A nanobody against a DUF2066 domain-containing protein: what each mutation did at the interface

The target is a DUF2066 domain-containing protein from Mesorhizobium sp., and the chain modelled here may be only one domain of it. The binder is a nanobody of 120 residues. The poses and the verdicts on binding below all come from structure prediction; nothing here was measured at the bench.

Target sequence: HDRPHDLTCLYKPAVVDKLLAQLGSRPWPGERPTIAVFMIAEQGARHFVLTQDEQRGNAMRESFANAAGPLLMRVTFPRAGQLGGLDEKALSEADMARLDKFAKKAGAARALAGRIVWSDKELGWIADWRLADRGKIYRWQARGVSFDEAFRVAIRGAAQILSGHGQP

Starting nanobody sequence: QVKLQQSGGGLVQPGGSLRLSCAASESITNGDVMGWYRQAPGNQRELVATIFAVFPPEYADSVKGRFTISRDNAKNTVYLQMNNLEPGDTAVYYCNLIRFNRAGRGTQYWGQGTQVTVSS

This is the structural model for those sequences.
């Protein structure tokens, strides 16, 4: 009796299309997109941008990959030098057209902008997500959750929008 | 269900040191948020220190520079090293752990409390 295959083997393109249909999402046309994630994490007065080179972000980048893998989606993260002078505050306020330009230079189809803030009151992260598609900016939120769940909500929302199923 | 067993308190003179320990009955993961709180008689419970996997530890202003929180995942234990203790540090200290389920919802677990008394 063999051990289970890795997630990549379980989630072939046709399987992902079936999962999206089960979630109310239309089958994904063509190749799955690569999403560039522009996220800031905040706790109290402390914060960081989730760049590819940020050591504090190792577990979060892994969690994003784990959220994306079953849907055969790819995520990338900017390097600090590629943000074009955007600091943490400016990144959280940057418009999606600017972020999409950075995403396209990095070979991604769309930018996913996010901000997660730790809330003692809600016993978890408050995560706000933004994505622009076909002239519309979509926003969605998860409150009082682990960052694993926040990132699952982010990725499922992006998949729903980009597969044509509207607001998450 | 996570159980938190505390140890290491006691009576100490001003300027002294104590190390509090909090052992979890299950493995501590990078998703867990842990901390120490304290409660002096007649006061509300207050945050002393918090430790996240993704941020440096955070401390109450009154203990910055004197207290250090750390965790040893191999021993399922979080520690509070308390140096240069002052009478105002006298309180019952509580270990806290927040663990998230698969739906991403957190549950708080508390240790039984450890008395720390700083007295001449």
């Amino acid at each position: 009796h063999d051990r289970p295959h890795d997630l990549t083997c379980l989630y072939k393109p046709a399987v992902v299309d079936k999962l999206l249909a089960q979630l109310g999402s239309r089958p994904w046309p063509g190749e799955r997109p690569t999403i560039a994630v522009f996220m800031i994490a905040e706790q109290g007065a402390r914060h960081f941008v989730l760049t590819q080179d940020e050591q504090r972000g190792n577990a979060m980048r892994e969690s994003f990959a784990n959220a994306a893998g079953p849907l055969l989606m790819r995520v990338t993260f900017p390097r600090a030098g590629q943000l074009g002078g955007l600091d943490e505050k400016a990144l959280s306020e940057a418009d999606m057209a600017r972020l999409d330009k950075f995403a396209k230079k990095a070979g991604a189809a769309r930018a996913l902008a996010g901000r997660i803030v730790w809330s003692d009151k809600e016993l978890g992260w408050i995560a706000d997500w933004r994505l622009a598609d076909r002239g519309k900016i979509y926003r969605w939120q998860a409150r009082g959750v682990s960052f694993d769940e926040a990132f699952r909500v982010a990725i499922r929302g992006a998949a729903q929008i980009l597969s044509g199923h509207g607001q998450p | 269900q996570v159980k938190l067993q505390q140890s290491g308190g006691g009576l100490v003179q001003p300027g002294g040191s104590l190390r509090l320990s909090c052992a979890a009955s299950e493995s501590i993961t990078n998703g867990d948020v842990m901390g120490w709180y304290r409660q002096a008689p007649g006061n509300q419970r207050e945050l002393v220190a918090t430790i996240f996997a993704v941020f440096p530890p955070e401390y109450a202003d009154s203990v910055k520079g004197r207290f250090t929180i750390s965790r040893d995942n191999a021993k399922n234990t979080v520690y509070l090293q308390m140096n240069n203790l002052e009478p105002g540090d006298t309180a019952v200290y509580y270990c806290n752990l927040i663990r998230f389920n698969r739906a991403g919802r957190g549950t708080q677990y508390w240790g039984q409390g450890t008395q720390v008394t700083v007295s001449s």

The site on the target combines greasy and charged surface. Trp118, Leu123, Trp125 and Val145 lie on strands, next to Gly124 and Gly144, with Ser146 in a loop beside them. Gln43, Arg46 and Phe48 form a second strand region, and helices contribute Arg56, Ala59, Met60, Phe147, Glu149 and Arg152. In the starting pose, the nanobody's CDR2 covered the Gln43 to Phe48 strand, with Phe55 spread widely over it and Glu58 paired with Arg46. CDR3 placed Phe100 against Trp118, Leu123, Gly124, Val145 and Ser146, while CDR1 added Val33 against Trp118. Each trial below was built on the current lead, which changed only when a variant scored above it.

The first trial combined T29S in CDR1 with R99Y, A103F and T107R in CDR3. Thr29, Arg99 and Thr107 had no steady contact with the target, and Ala103 only grazed Glu149. The variant scored far above the starting design and became the current lead. Tyr99 now packed against the target's Arg3 and hydrogen-bonded to it, Ser29 brushed the same residue, and Phe103 lightly touched Glu149 and Arg152. Arg107 still reached nothing, and Phe55 let go of Trp125. Removing a positive charge near Arg3 may have helped, but the four mutations cannot be separated.

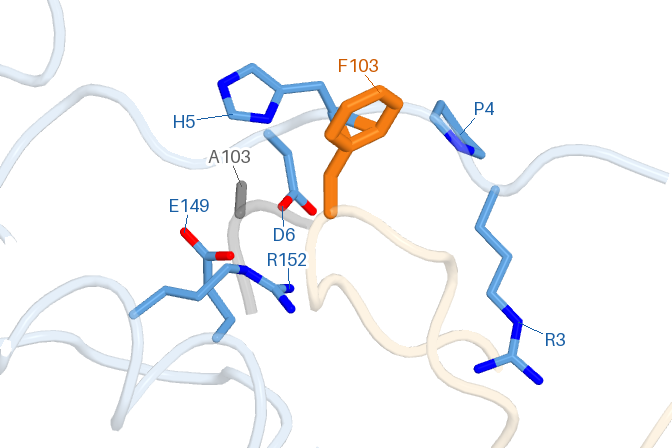
The binder mutation A103F, old side chain gray and new one orange, with target residues Arg3, Pro4, His5, Asp6, Glu149 and Arg152 in blue; the old binder is laid onto the new pose. Throughout, dashed lines are the polar contacts of just the one model drawn; the discussion ignores those that don't recur across predictions.

The next trial carried E26L, F55N, G104N and Q108L. Glu26 had grazed the target's His1, Phe55 packed on Glu42, Gln43, Arg46, His47 and Phe48, Gly104 shared a backbone-to-backbone hydrogen bond with Ser146, and Gln108 lay on Leu123. By the model, this variant was far less likely to bind, and it was dropped. Asn55 kept only a hydrogen bond to Gln43. Asn104 gained hydrogen bonds to Glu149 and Arg152 but lost the backbone link, Leu108 still packed on Leu123, and Leu26 touched nothing. A small polar side chain at 55 probably cannot replace the broad cover of Phe.

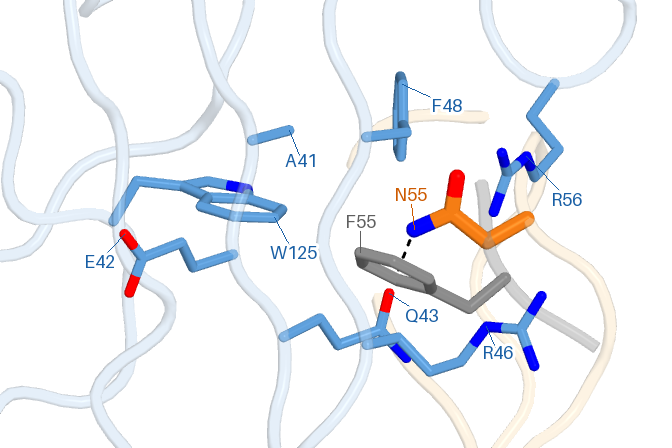
The binder mutation F55N, with target residues Ala41, Glu42, Gln43, Arg46, Phe48, Arg56 and Trp125.

S29A, F100M and G106R came together next. Ser29 brushed Arg3. Phe100 packed on Trp118, Leu123, Gly124, Val145 and Ser146, and its backbone hydrogen-bonded to Arg3. Gly106 sat lightly against Leu123. The variant scored far below the current lead, and the prediction did not settle on a reliable pose, so there are no new contacts to read. A long, charged Arg in place of Gly106 may have been too bulky, though F100M could equally be to blame.

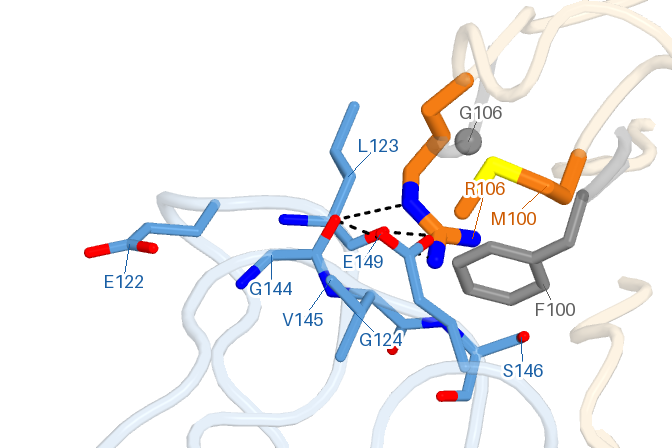
The binder mutations F100M and G106R, with target residues Glu122, Leu123, Gly124, Gly144, Val145, Ser146 and Glu149.

The following trial tested S29I, F52Y and F100W. Ser29 and Phe100 had the contacts just described, and Phe52 in CDR2 packed on Gln43 and Trp118. The modelled interface deteriorated badly, and the current lead stood. Yet most contacts survived: Ile29 still brushed Arg3, Tyr52 kept both partners, and Phe55 regained Trp125. Trp100 lost Leu123 and the backbone bond to Arg3. The larger ring may fit this pocket less well, but the contacts do not account for so large a drop.

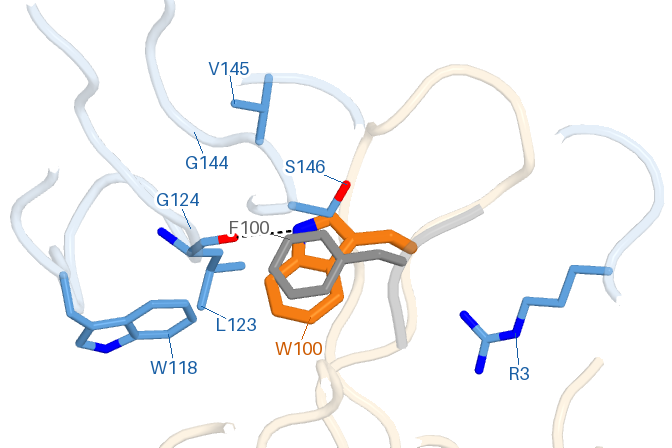
The binder mutation F100W, with target residues Arg3, Trp118, Leu123, Gly124, Gly144, Val145 and Ser146.

D32Y, N101Y and G104L were then combined. In the current lead, Asp32 formed a salt bridge with the target's Arg3, Asn101 touched nothing, and Gly104 held its backbone bond to Ser146. The combination was predicted to weaken binding greatly. Tyr32 and Tyr101 found no steady partner, while Leu104 packed on Glu149 without the backbone bond. Gly106 gained a backbone pairing with Leu123, but Arg105 lost its side-chain hydrogen bond to the backbone of Arg143. Giving up the negative charge opposite Arg3 is one plausible cost.

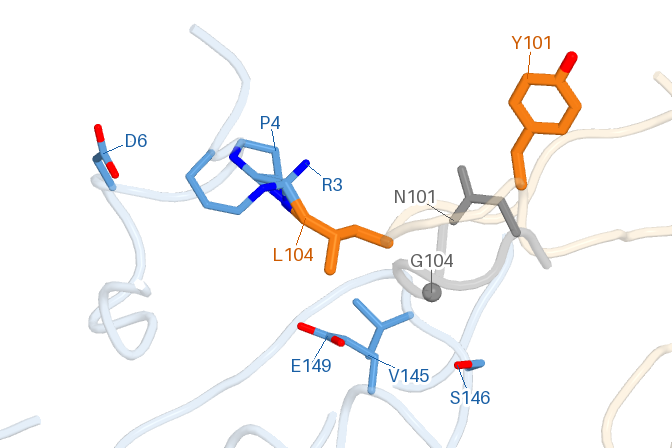
The binder mutations G104L and N101Y, with target residues Arg3, Pro4, Asp6, Val145, Ser146 and Glu149.

Another trial brought S29A, D32L, F55Y and G106S. The residues replaced were the one brushing Arg3, the one salt-bridged to it, the broad CDR2 aromatic and the glycine beside Leu123. This variant, too, scored far below the current lead. Tyr55 hydrogen-bonded to the backbone of Ala41 and kept Gln43, Arg46 and Phe48, and Ser106 hydrogen-bonded to the backbone of Leu123 while packing on it. Ala29 and Leu32 touched nothing steadily, Phe100 lost Leu123, and Arg105 again lost Arg143. Two new hydrogen bonds evidently did not make up for the rest, perhaps including the lost charge at 32.

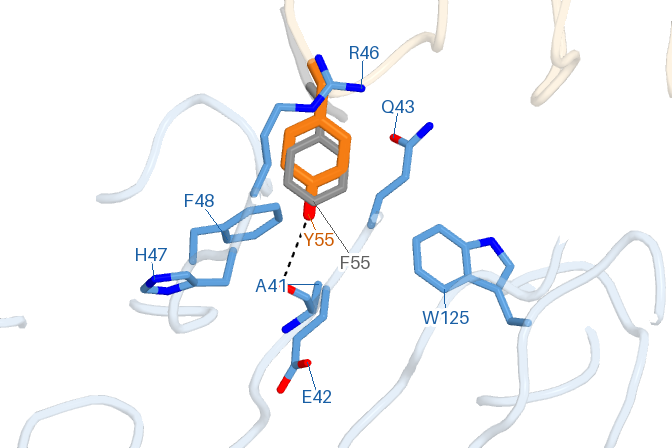
The binder mutation F55Y, with target residues Ala41, Glu42, Gln43, Arg46, His47, Phe48 and Trp125.

F55H, F100M, F103H and R105K followed. Phe55 and Phe100 were the two widely packed aromatics, Phe103 grazed Glu149 and Arg152, and the Arg105 side chain hydrogen-bonded to the backbones of Arg143 and Gly144. The model put this variant far behind the current lead. His55 packed only on Phe48. Met100 kept Trp118, Val145 and Ser146 but lost Leu123 and Gly124, His103 grazed Glu149 alone, and Lys105 held Arg143 while packing on Val145. The smaller, more polar ring at 55 likely covered too little surface.

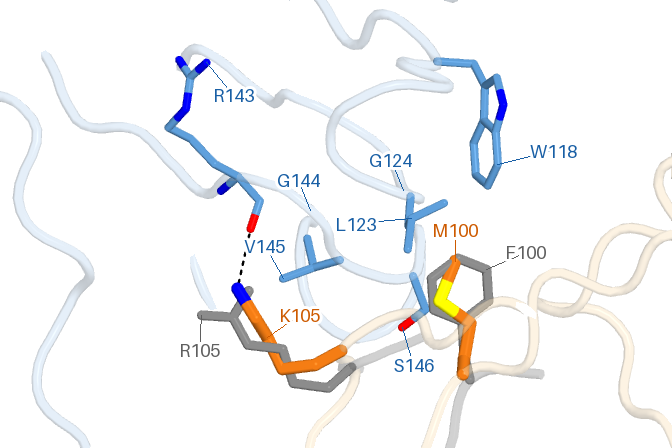
The binder mutations F100M and R105K, with target residues Trp118, Leu123, Gly124, Arg143, Gly144, Val145 and Ser146.

In the next variant, N30S and G31F altered CDR1 while F100P and G104A altered CDR3. Asn30 had grazed Ala59 and Phe147, Gly31 had grazed Phe147, and Phe100 and Gly104 had their usual contacts. The changes were predicted to destabilize the complex strongly, and the binder shifted on the target. Phe31 packed well on Ala59, Met60 and Phe147, but Pro100 retained only Trp118, Ala104 merely skimmed Gly144 to Ser146, and Ser30 touched nothing. Proline has no aromatic ring to fill the space Phe100 occupied, which may outweigh the gain in CDR1.

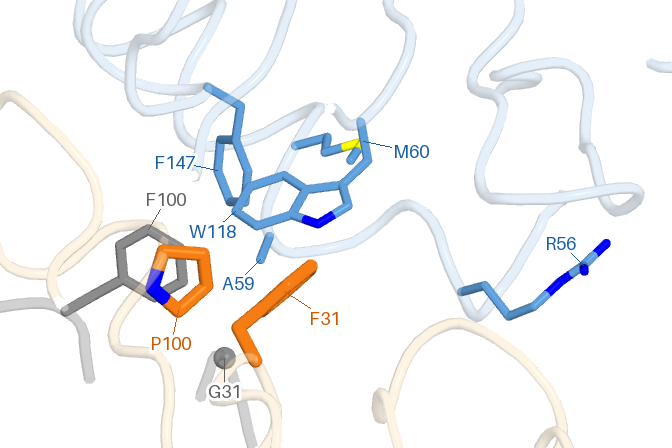
The binder mutations F100P and G31F, with target residues Arg56, Ala59, Met60, Trp118 and Phe147; the old binder is laid onto the new pose.

F52Y returned in a new combination with F55Q and Y99Q. Phe52 packed on Gln43 and Trp118, Phe55 on its broad strand surface, and Tyr99 on Arg3. The result was again far below the current lead. Tyr52 kept only Gln43, Gln55 only Phe48, and Gln99 nothing, although the binder's Pro56 now packed on the target's Arg56. Trading aromatic rings for polar amide chains at 55 and 99 probably gave up more packing than it returned.

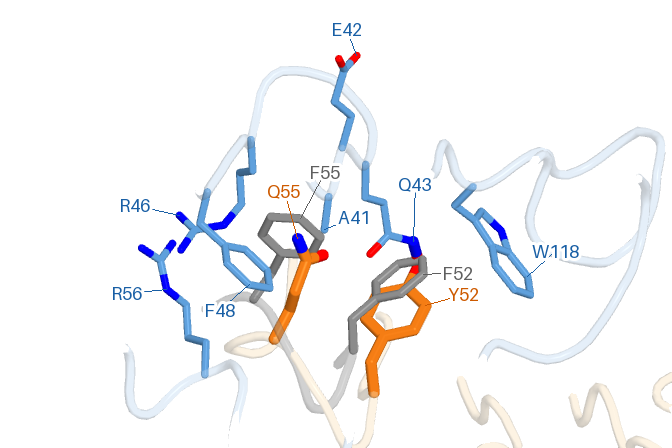
The binder mutations F55Q and F52Y, with target residues Ala41, Glu42, Gln43, Arg46, Phe48, Arg56 and Trp118.

F52E, Y99W and F103Y changed the same CDR2 position along with two aromatics of CDR3. The old residues packed on Gln43 and Trp118, held Arg3, and grazed Glu149 and Arg152, respectively. This variant scored level with the current lead, which was kept. Glu52 only grazed Gln43 and Arg46, Trp99 had no steady partner, Tyr103 brushed Glu149, and Val54 picked up packing on Phe147. A negative charge near Arg46 may have offset the packing lost at 52.

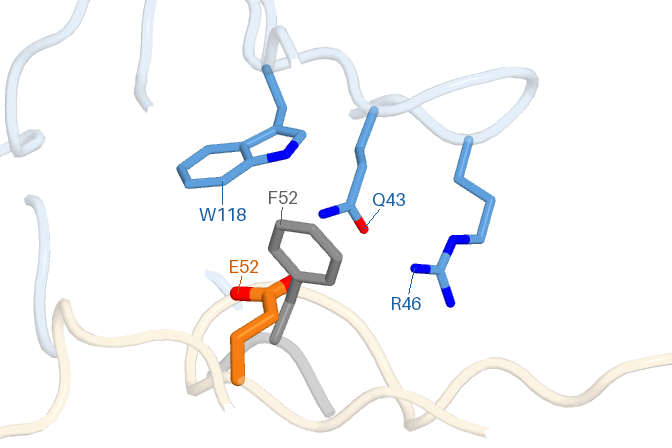
The binder mutation F52E, with target residues Gln43, Arg46 and Trp118.

S29Y, F52K and G104Y were tried together. Ser29 brushed Arg3, Phe52 packed on Gln43 and Trp118, and Gly104 was bonded through its backbone to Ser146. The variant was far less likely to bind, by the model, and its pose moved. Tyr29 packed on and hydrogen-bonded to Asp148, Lys52 still lay on Gln43 and Trp118, and Tyr104 packed on Glu149 without the Ser146 bond. Ala53 reached Phe147, Phe55 reached Trp125, and Gly106 paired with the backbone of Gly144. With so many new contacts, the fall is hard to explain; the bulk added at 104 is one candidate.

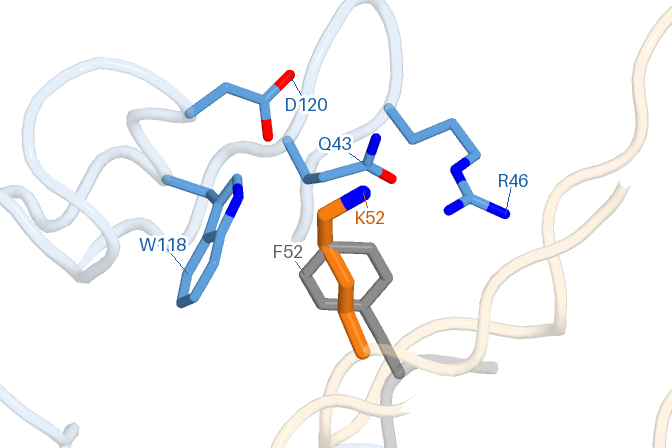
The binder mutation F52K, with target residues Gln43, Arg46, Trp118 and Asp120.

Y99H, F100N and F103Y were confined to CDR3, replacing the Arg3 partner, the central aromatic and the residue grazing Glu149 and Arg152. Predicted binding weakened sharply. Asn100 hydrogen-bonded to the backbone of Ser146 and packed there, but lost Trp118, Leu123, Gly124 and Val145. His99 and Tyr103 had no steady contact, and the Gly104 bond to Ser146 gave way to one between Gly106 and Gly144. Polar Asn is a poor match for the greasy surface under position 100, which probably contributed.

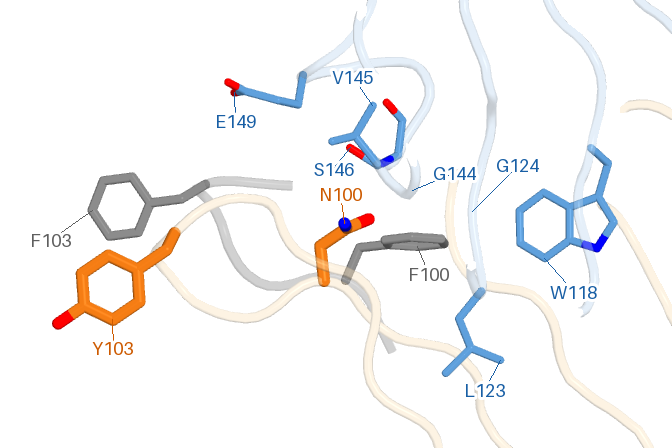
The binder mutations F100N and F103Y, with target residues Trp118, Leu123, Gly124, Gly144, Val145, Ser146 and Glu149.

S29T and R107T restored two residues of the starting design, alongside F55I. Ser29 brushed Arg3, Arg107 touched nothing, and Phe55 packed on Glu42, Gln43, Arg46, His47 and Phe48. The modelled interface improved plainly, and this variant became the current lead. Ile55 kept only Gln43 and Phe48, and neither threonine had a steady contact. Around it, however, Val54 packed on Phe147, and Pro56 on Phe48 and Arg56. The smaller Ile may let its neighbours sit closer, though the three mutations were not tested apart.

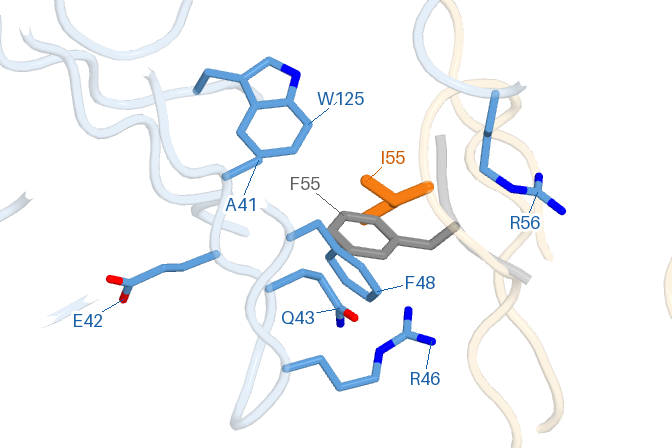
The binder mutation F55I, with target residues Ala41, Glu42, Gln43, Arg46, Phe48, Arg56 and Trp125.

On this new lead, F52W, I55F, E58K and F103G were combined. Phe52 now packed on Gln43, Trp118 and Trp125, Ile55 on Gln43 and Phe48, Glu58 hydrogen-bonded to Gln43, and Phe103 grazed Glu149 and Arg152. The variant scored below the current lead, by a clear but not extreme margin. Phe55 regained its wide footprint, including Trp125, yet Val54 left Phe147 and Pro56 left Phe48 and Arg56. Trp52 lost Trp125, Lys58 only grazed Gln43 and Arg46, and Gly103 brushed Glu149. Lysine's positive charge beside Arg46 is a likely drawback.

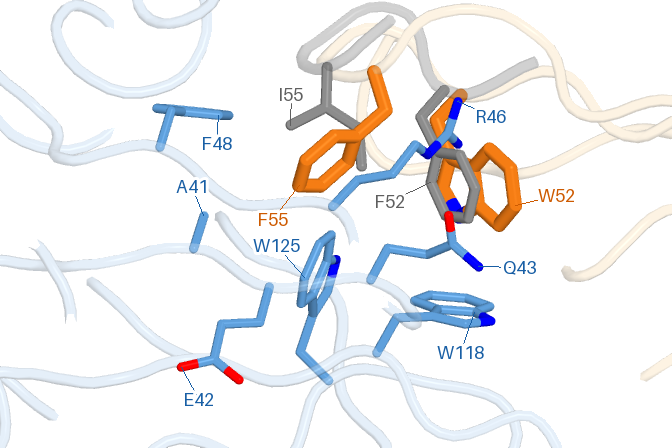
The binder mutations I55F and F52W, with target residues Ala41, Glu42, Gln43, Arg46, Phe48, Trp118 and Trp125.

S27N, N30S, F100A and N101Q made up another trial. Ser27 and Asn101 had no steady contact, Asn30 packed on Ala59, and Phe100 still covered Trp118, Leu123, Gly124, Val145 and Ser146. The variant fell far below the current lead, and no trustworthy pose emerged, so its contacts cannot be described. Cutting Phe100 back to a methyl group would remove most of its packing, a reasonable suspect among the four.

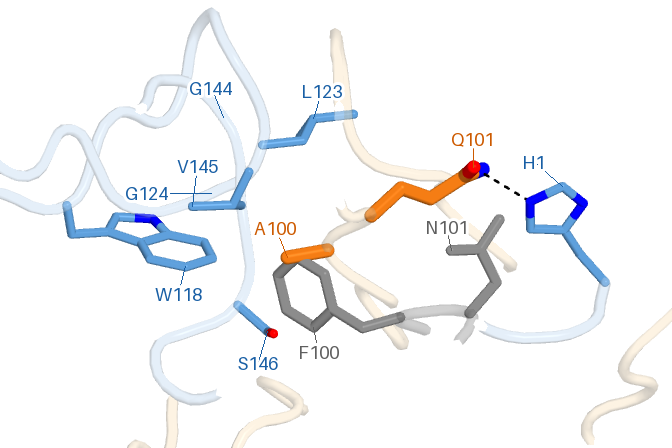
The binder mutations F100A and N101Q, with target residues His1, Trp118, Leu123, Gly124, Gly144, Val145 and Ser146.

I55L, Y99H, F100N and R102H came next. Ile55 packed on Gln43 and Phe48, Tyr99 no longer had a steady contact in this lead, Phe100 filled its usual place, and Arg102 grazed Arg152. The complex was predicted to be strongly destabilized. Leu55 exchanged Phe48 for His47, Asn100 kept only Ser146, and neither histidine touched the target steadily. Phe52 lost Trp125, Val54 moved from Phe147 to Phe48, and Pro56 lost Phe48. As before, Asn at 100 probably left greasy surface uncovered.

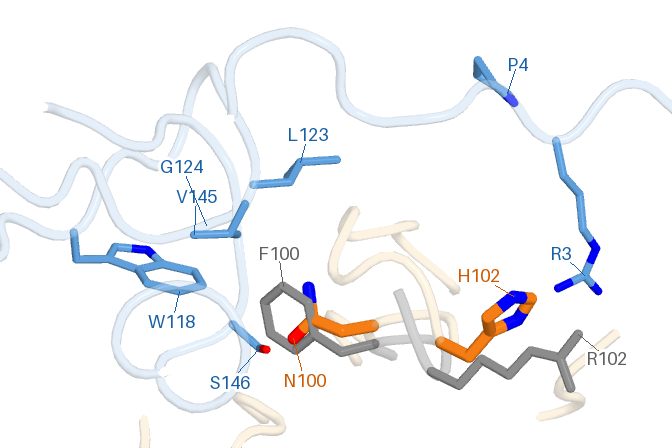
The binder mutations F100N and R102H, with target residues Arg3, Pro4, Trp118, Leu123, Gly124, Val145 and Ser146.

V33A, E58R, Y99W and G106D were also tested as a set. Val33 packed on Trp118, Glu58 hydrogen-bonded to Gln43, Tyr99 was free, and Gly106 lightly touched Leu123. The variant scored far below the current lead, again without a dependable pose. Arg58 would place a positive charge near the target's Arg46, which may be unfavourable, but the other changes could have contributed.

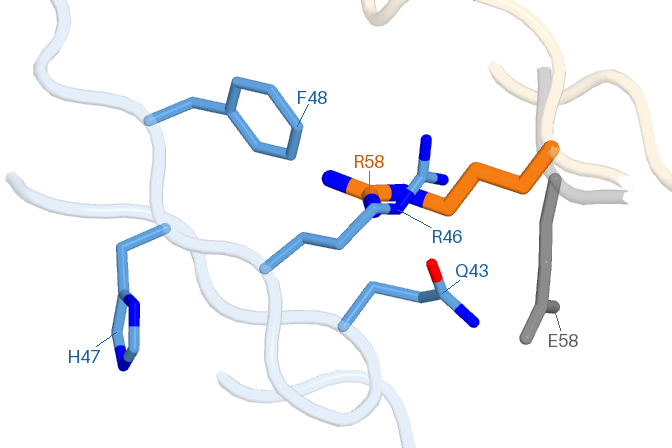
The binder mutation E58R, with target residues Gln43, Arg46, His47 and Phe48; the variant is laid onto the earlier design's pose.

That was the end of the run, and the best design overall is the lead that carries Ile55. It differs from the starting nanobody by F55I, R99Y and A103F, and scored far above it.

Final nanobody sequence: QVKLQQSGGGLVQPGGSLRLSCAASESITNGDVMGWYRQAPGNQRELVATIFAVIPPEYADSVKGRFTISRDNAKNTVYLQMNNLEPGDTAVYYCNLIYFNRFGRGTQYWGQGTQVTVSS

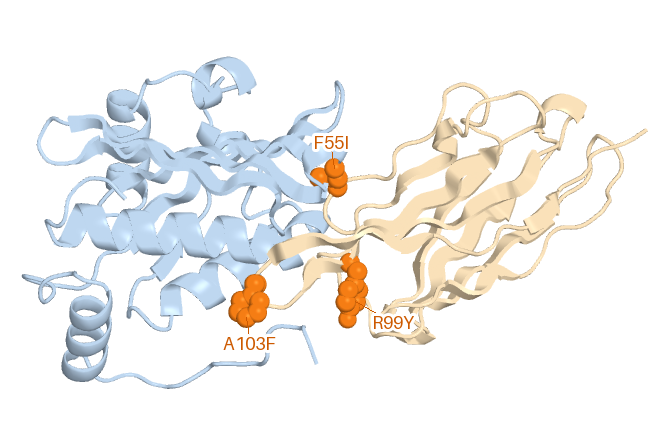
The whole final complex, target in pale blue and binder in pale orange, with the side chains that differ from the start as orange spheres.

What does this target want from a binder? The predictions favor a flat aromatic at position 100, set against Trp118, Leu123, Gly124, Val145 and Ser146. Phe was the best residue found there; every variant with Met, Trp, Pro, Asn or Ala fell far behind, though always alongside other mutations. Ile98 and Val33 add greasy packing around Trp118, and Gln108 lies on Leu123.

In CDR2, position 55 favors a hydrophobic side chain over the Gln43 and Phe48 strand. Ile was in the best design and Phe in the earlier lead, while variants with Asn, Gln, His, Tyr or Leu lost. Contact count alone is a poor guide, since Ile touches fewer residues than Phe. Position 52 suits Phe, with Glu tolerated in one combination; the variants with Tyr, Lys or Trp fell. Glu58 should probably stay acidic near Arg46, as both variants with a positive charge there scored lower.

Glycine looks safest at 104, where its backbone meets Ser146, and at 106, close to Leu123. All substitutions at either position came in losing combinations. Tyr99 and Phe103 arrived with the first large gain, but their contacts are weak or absent in the final pose, and Trp99 with Tyr103 cost nothing in one trial. Contacts with Arg3 therefore seem optional. The mutations to avoid first are polar or shrunken side chains at 100, polar ones at 55, positive charge at 58 and added bulk at 104 or 106. Because mutations were always tested in groups, each of these preferences remains a prediction to check one change at a time.